# Fitting a nanobody to the surface of YbeY

How does a binder cover exposed hydrophobic side chains without stranding the polar groups beside them? This site on the endoribonuclease YbeY, from Alphaproteobacteria, mixes aromatic and aliphatic residues with carboxylates and open backbone. Burying the first kind is generally favorable, while stripping water from the second carries a cost. All structures and binding effects here are computed predictions, not experimental measurements.

Target sequence: MSDDGPRPSPGNVPAGTALDIDVVRHDGAWAERGIGDAMVELAAHAALAVAPPLKDARYELTIVLTDDAEIGQLNRTWRGKDQPTNVLSFPAGDIPHGAEGAENAVHGGCVPLGDVVIAFETTEAEAAEKAITLPDHVSHLVVHGTLHLLGFDHLDDAEAEQMEGLERQALASLGISDPYADDDDPAADRGTDGKAGLAEIV

Starting nanobody (VHH): EVQLVESGGGLVQTGDSLRLSCAASGSSVRIAGAAWFRQAPGKQRELVARVNAGGEANYADFAKVRFTISRDTAKQTVYLQMSSLRPEDTAVYYCAVLLRARVYWGQGTQVTVSS

The predicted pose of the binder on its target:
Amino acid sequence: MSDDGPRPSPGNVPAGTALDIDVVRHDGAWAERGIGDAMVELAAHAALAVAPPLKDARYELTIVLTDDAEIGQLNRTWRGKDQPTNVLSFPAGDIPHGAEGAENAVHGGCVPLGDVVIAFETTEAEAAEKAITLPDHVSHLVVHGTLHLLGFDHLDDAEAEQMEGLERQALASLGISDPYADDDDPAADRGTDGKAGLAEIV
Amino acid sequence: EVQLVESGGGLVQTGDSLRLSCAASGSSVRIAGAAWFRQAPGKQRELVARVNAGGEANYADFAKVRFTISRDTAKQTVYLQMSSLRPEDTAVYYCAVLLRARVYWGQGTQVTVSS
């Protein structure tokens, strides 16, 4: 299980920082819809590049591709929410890009970020509703969920603008259009329940 | 492979305290969340308490005054401290641990509270 050398990194990941990504497939027709490991890995790397942790280390991330049934059970059991969601982020501990994140390193120099869990049916329906490709929407959700594990949130307008700015940068590095481009449409911002469908931290 | 070892159950009297432990072991074990459930005879399994990776706990109503869930990240161990035990707390108590979106269950430990 050796690396044959440095992997291409999208963006400004420091030379002393590495990201090991494990893509795990529990359920969903992901492969049939063109969602391969490489695109998911590139999206995760893009998120790290726009928000690099302060400490050089080997970081570890798990991305779980599953279905609405499993993510709904997780949302109900671990967050007490009886509603579907497209993505959940399960941090491994303290925020890793702050000083406290470095204290979570396991022996062997690997710092676990946590898990990003994505639901197939909800993600597919959202891509159709937004008239974007499923790979582009999945890439956005991977970036969004990974930024959550890196300590970003959207609890108020300032945090949301910061996080959305980082998402736009990461997606642009992947050749993906701004997912927030129609935020200038006043009708699109009328308190829709879909806004609550973005990643939640467990 | 992840393995869970529960301990601390037993026979106690009304008013006693008891501490349950659930130790997770395995290469690269990183718990994203943990919970205790219980199942009394003839009843469905029910949540007692849960705790996320950041230490935020949530309790069932019957538990929130008398029980405390905690975790020791260094030992990868989850605890349930139970105080002021009552006969209606008699049940098999199950540890559940969340890792990479997969739930692992312990085998259960019996708690019996006599009057």

Numbering runs sequentially along each chain and follows no antibody scheme. Mutations always belong to the binder, and each mutant is built on the running best, initially the starting design.

## 1. L98R/A101R

Both mutations lie in CDR3, where Leu98 rests against the target's Trp78 and Phe90, and Ala101 against its Val64 and Val117. Predicted binding strength for L98R/A101R is lower than for the running best.

The mutant has no reliable modelled placement, so its contacts are unknown. Putting long, charged side chains against hydrophobic surface is a plausible cause, though the pair cannot show which mutation matters.

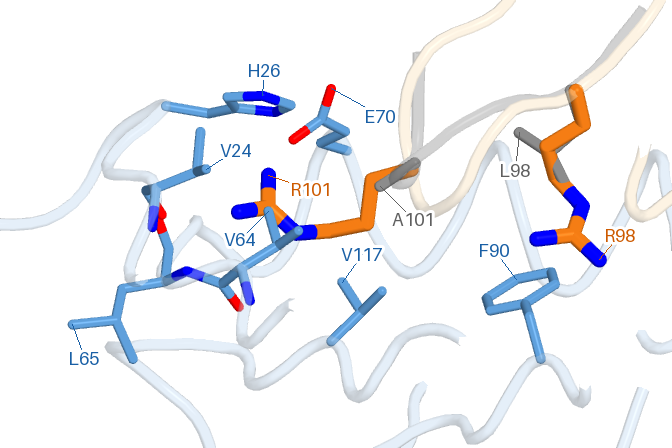
L98R/A101R is laid onto the earlier pose, with old side chains gray, new ones orange and target residues, including Val64, Phe90 and Val117, blue. Here and below, any dashes link polar atoms that lie close in one sampled model; the description keeps to bonds found in a majority of the models.

## 2. A32S/R102Q

Let's talk about A32S/R102Q. Ala32 in CDR1 grazes the target's Phe90, Pro91 and Asp115, and Arg102 in CDR3 just reaches its His26. Predicted binding is essentially unchanged, and the pair is not kept.

Both positions remain marginal, with Ser32 also brushing the target's Ala92. The binder's Ala101 trades target Val117 for Asp115. Such light contacts probably contribute little either way.

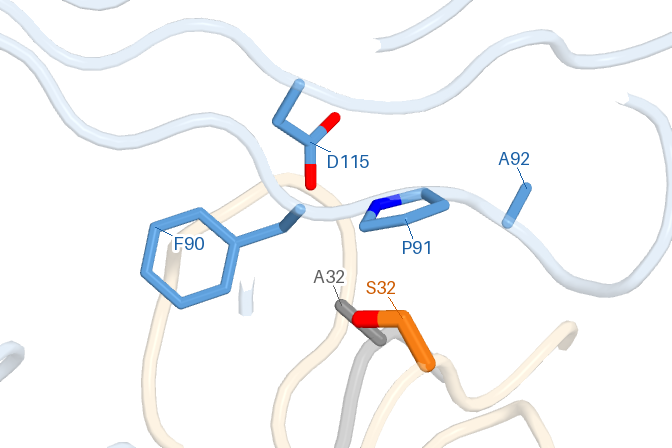
A32S is shown beside target Phe90, Pro91, Ala92 and Asp115.

## 3. A101Q

A101Q replaces the CDR3 methyl group that meets the target's Val64 and Val117. The prediction for this mutation is weakened binding relative to the running best.

No dependable pose emerges. Together with the earlier arginine mutant, this suggests that position 101 has little room for a long polar side chain.

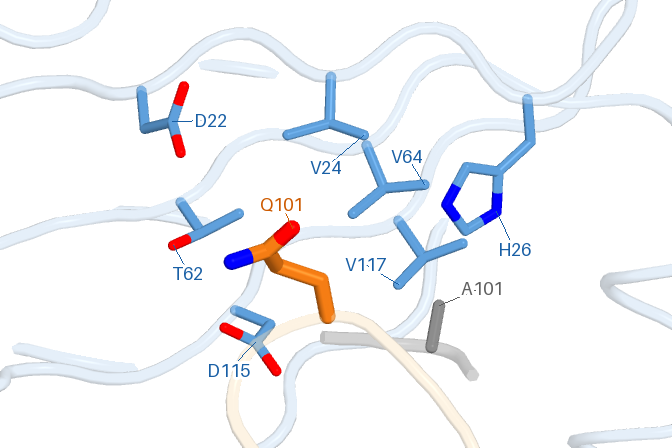
A101Q is laid onto the earlier pose near target Val24, Val64, Asp115 and Val117.

## 4. L98R

L98R now comes alone, removing the CDR3 leucine that lies against the target's Trp78 and Phe90. Binding for this mutant is predicted to be weaker than for the running best.

Its placement is again uncertain. Arginine at 98 is thus unfavorable by itself, perhaps because partly burying its charge costs more than the nearby rings repay.

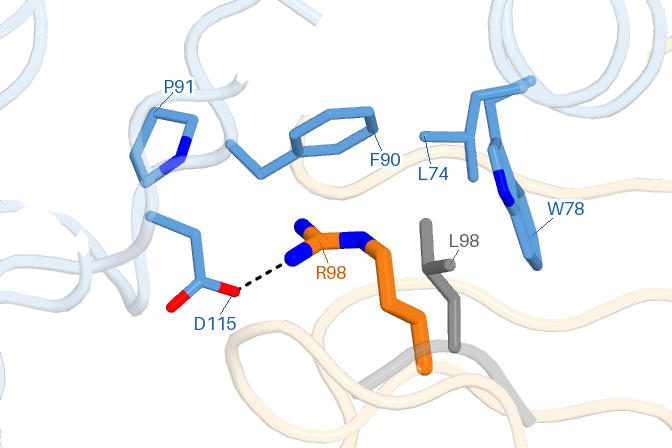
L98R is shown with target Leu74, Trp78, Phe90 and Asp115.

## 5. R30S/A32S

Consider R30S/A32S, both in CDR1. Arg30 lies along the target's Ala92 and Pro112, while Ala32 skims its Phe90, Pro91 and Asp115. The pair makes no real difference to predicted binding, so the starting design stays.

Ser30 keeps the Pro112 contact and Ser32 settles against Phe90, while the binder's Ala101 loses target Val117. Small gains and losses may cancel, and the charge at 30 appears dispensable.

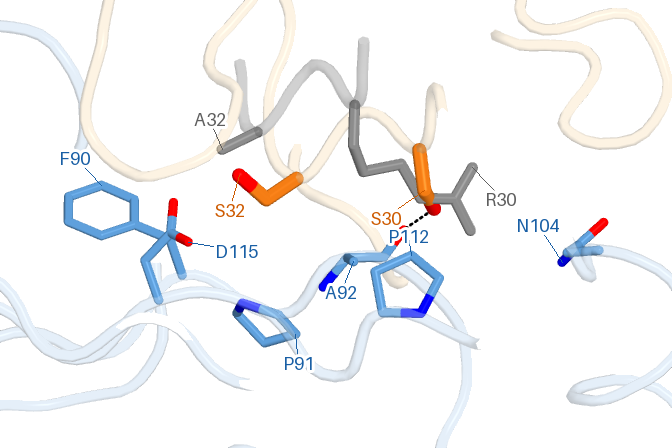
R30S/A32S is shown near target Phe90, Ala92 and Pro112.

## 6. G54R

G54R adds a side chain in CDR2, where Gly54 makes no lasting contact with the target. The computed call is improved binding relative to the running best, and G54R is carried forward.

Arg54 reaches the target's Pro91 and Gly93. These are packing contacts, so the benefit probably comes from covering more of that loop.

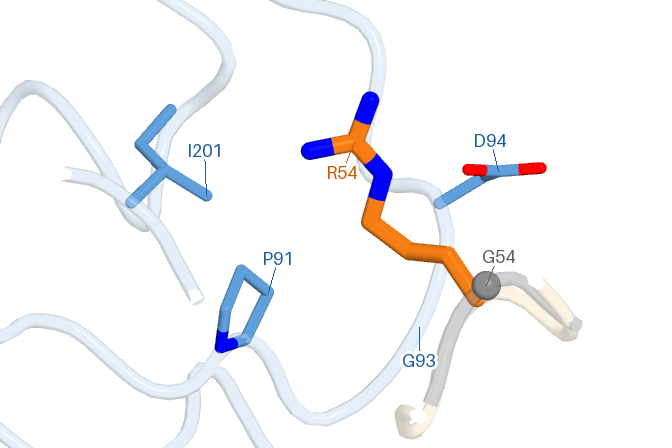
G54R is shown with target Pro91, Gly93, Asp94 and Ile201.

## 7. R30I/A35W

In CDR1 of the running best, Arg30 touches the target's Pro112 and Ala35 sits against its Trp78. Predicted binding strength for R30I/A35W is far lower than for the running best.

The mutant cannot be placed with confidence. An indole replacing a methyl could well collide with Trp78, but branched Ile30 may share the blame.

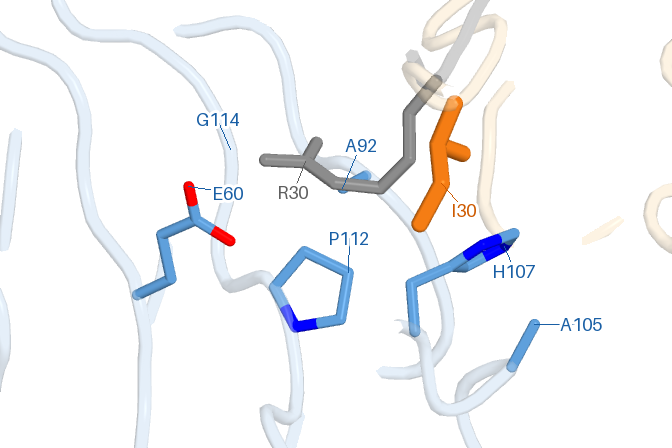
R30I is shown near target Ala92, Ala105, His107 and Pro112.

## 8. G33L

Let's turn to G33L, at a CDR1 glycine in faint contact with the target's Trp78. It hurts predicted binding and is dropped.

Leu33 meets the target's Trp78, Phe90 and Val202, and the binder's Val103 also gains Trp78. However, hydrogen bonds vanish between binder Arg50 and the target's Thr77 backbone, and between binder Arg102 and target His26. The added packing may not offset these losses, and leucine's side chain offers nothing to nearby polar backbone.

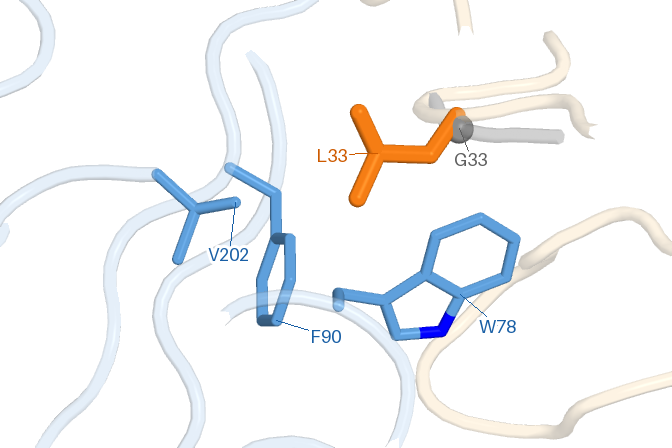
G33L is shown with target Trp78, Phe90 and Val202.

## 9. G33Q/L98Y

G33Q/L98Y alters CDR1 and CDR3 together. Gly33 only grazes the target's Trp78, while Leu98 contacts its Leu74, Trp78 and Phe90. The prediction is greatly improved binding relative to the running best, and both mutations join G54R.

Gln33 covers the same target residues as Leu33 did, but also hydrogen-bonds to the backbone of Pro91 and Val202. Tyr98 retains leucine's partners and adds packing and a hydrogen bond with the target's Asp115. Each seems to combine burial with polar pairing, though this mutant cannot divide the credit.

The pose also shifts. The binder's Ala32 gains target Ala92, framework Phe37 gains target Thr77, and binder Ala53 moves from target Ala92 to Pro91. The binder's Arg30 leaves Pro112, and its Arg50 loses the bond to the Thr77 backbone.

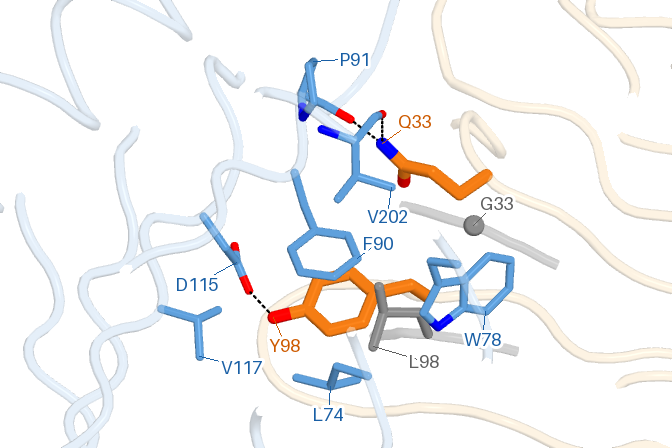
G33Q/L98Y is shown among target Leu74, Trp78, Phe90, Pro91, Asp115 and Val202.

## 10. R54M

In the shifted pose, Arg54 of CDR2 only brushes the target's Ile95 and Ile201. Computed binding strength for R54M is about level with the running best, so arginine stays.

Met54 finds no persistent partner. Position 54 appears to matter little in this pose, a reminder that a residue's value depends on how the whole binder sits.

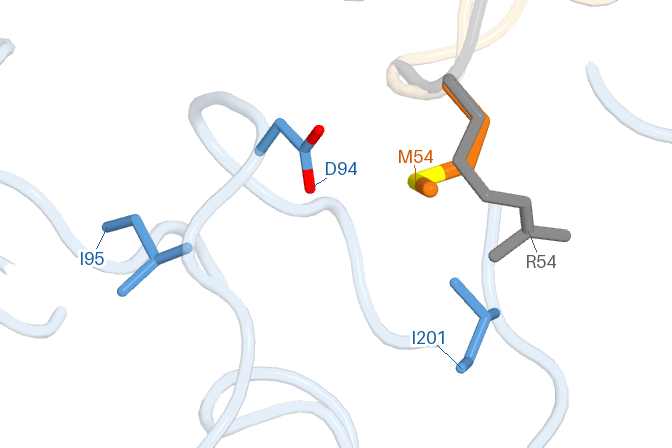
R54M is shown near target Asp94, Ile95 and Ile201.

## 11. Q33R

Let's talk about Q33R. Gln33 in CDR1 nestles against the target's Trp78, Phe90 and Val202 and bonds to the backbone of Pro91 and Val202. The mutation badly hurts predicted binding.

Arg33 preserves the packing, extends it to Pro91 and keeps that hydrogen bond, but loses the bond to Val202. This alone hardly explains so large a drop. Burying a charge where a neutral amide fits may add to the cost.

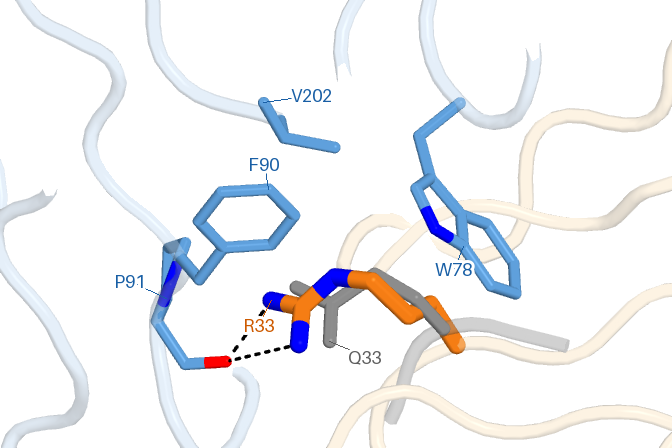
Q33R is shown with target Trp78, Phe90, Pro91 and Val202.

## 12. V97P

V97P falls at the base of CDR3, where Val97 has only glancing contact with the target's Trp78. The computed call is greatly weakened binding relative to the running best.

Pro97 makes no stable contact, and the binder's Ala53 gains a backbone-to-backbone hydrogen bond with target Val202. The contacts do not explain the result. Proline lacks an amide hydrogen and restricts the backbone, so it may disturb the strand that presents Tyr98.

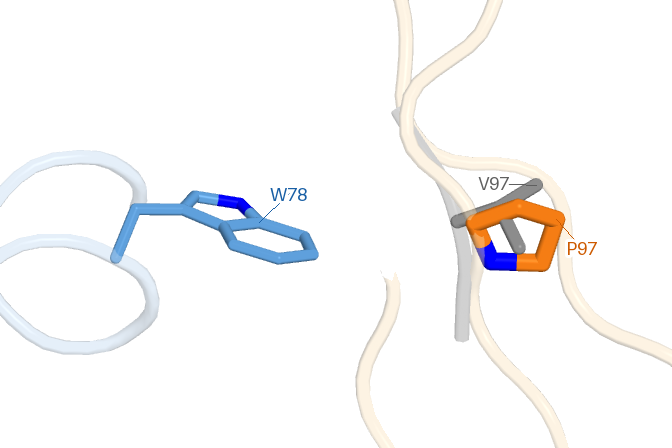
V97P is shown beside target Trp78.

## 13. Y98H

Tyr98 in CDR3 contacts the target's Leu74, Trp78 and Phe90, and both touches and hydrogen-bonds to its Asp115. Binding for Y98H is expected to be weaker than for the running best.

His98 keeps the aromatic partners and the hydrogen bond but no longer packs against Leu74 or Asp115. A new backbone bond between binder Ala53 and target Val202 does not rescue it. The larger tyrosine ring probably fills this space better.

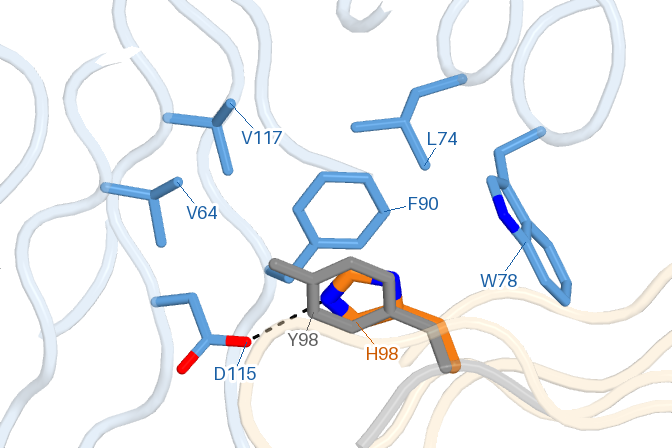
Y98H is shown with target Leu74, Trp78, Phe90 and Asp115.

## 14. R30G/Y98L

Consider R30G/Y98L. Arg30 in CDR1 now rests on the target's Ala92, and Tyr98 in CDR3 spans its Leu74, Trp78, Phe90 and Asp115. The pair hurts predicted binding.

Gly30 has no regular partner, and Leu98 holds only Trp78 and Phe90. The binder's Gln33 loses its bond to target Val202, although Ala101 gains target Val64 and Asp115. Losing tyrosine's reach and hydroxyl is a likely cause, but removing the side chain at 30 may also contribute.

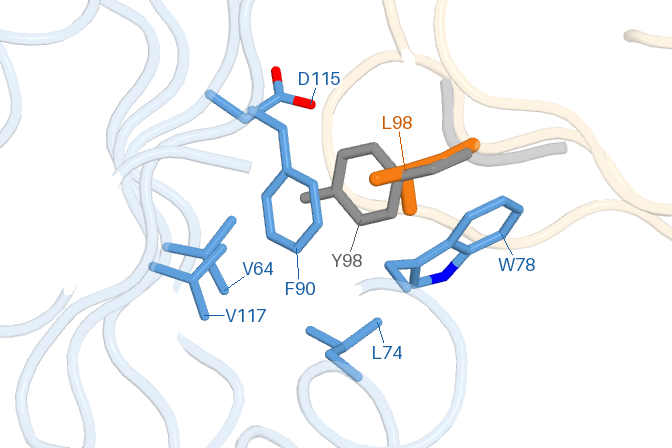
Y98L is shown among target Val64, Leu74, Trp78, Phe90 and Asp115.

## 15. R30Y

R30Y replaces the CDR1 arginine that leans on the target's Ala92. The prediction is improved binding relative to the running best, and the mutation is kept.

Tyr30 spreads across the target's Ala92, Ala105 and Pro112. The binder's Ala53 also gains target Gly93, and its Ala101 gains target Val24. A flat ring plausibly covers these small nonpolar loop residues better than a flexible, charged chain.

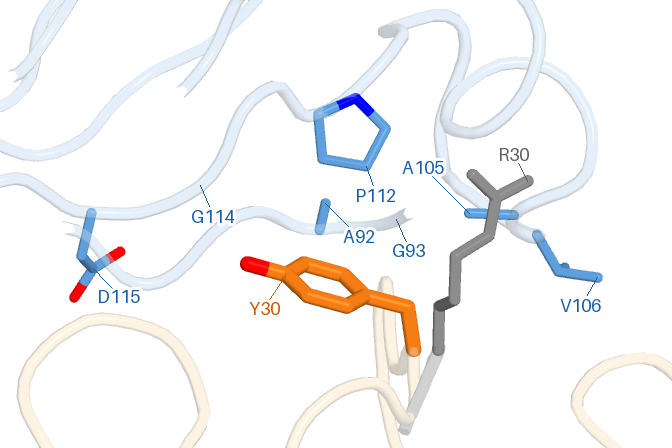
R30Y is shown with target Ala92, Ala105 and Pro112.

## What this target wants from a binder

The overall best carries R30Y/G33Q/G54R/L98Y. It is predicted to bind far better than the starting design, and its interface is modelled with confidence.

Final sequence: EVQLVESGGGLVQTGDSLRLSCAASGSSVYIAQAAWFRQAPGKQRELVARVNARGEANYADFAKVRFTISRDTAKQTVYLQMSSLRPEDTAVYYCAVYLRARVYWGQGTQVTVSS

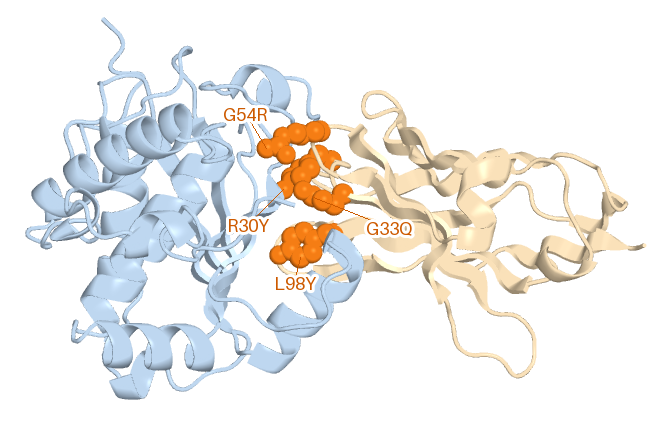
The final complex shows the target in pale blue and the binder in pale orange, with side chains that differ from the start as orange spheres.

The predictions favor a binder that covers the target's Trp78 and Phe90 with neutral side chains that also hydrogen-bond. Binder positions 33 and 98 form this core, with glutamine pairing with the target's backbone and tyrosine reaching from its Leu74 to its Asp115. At position 30, they favor an aromatic ring over the neighboring loops.

Around the core, the binder's small Ala35 and Ala101 fit against target Trp78 and Val24, and its Arg50 bonds to the Trp78 backbone. Binder Arg54 and Arg100 form modelled salt bridges with target Asp153 and Glu60, respectively, although no mutant tests those bridges.

The predictions disfavor arginine at 33 or 98, leucine at 33, histidine at 98, proline at 97 and a long polar side chain at 101. Bulk at 35 is also suspect, though it appears only alongside another mutation.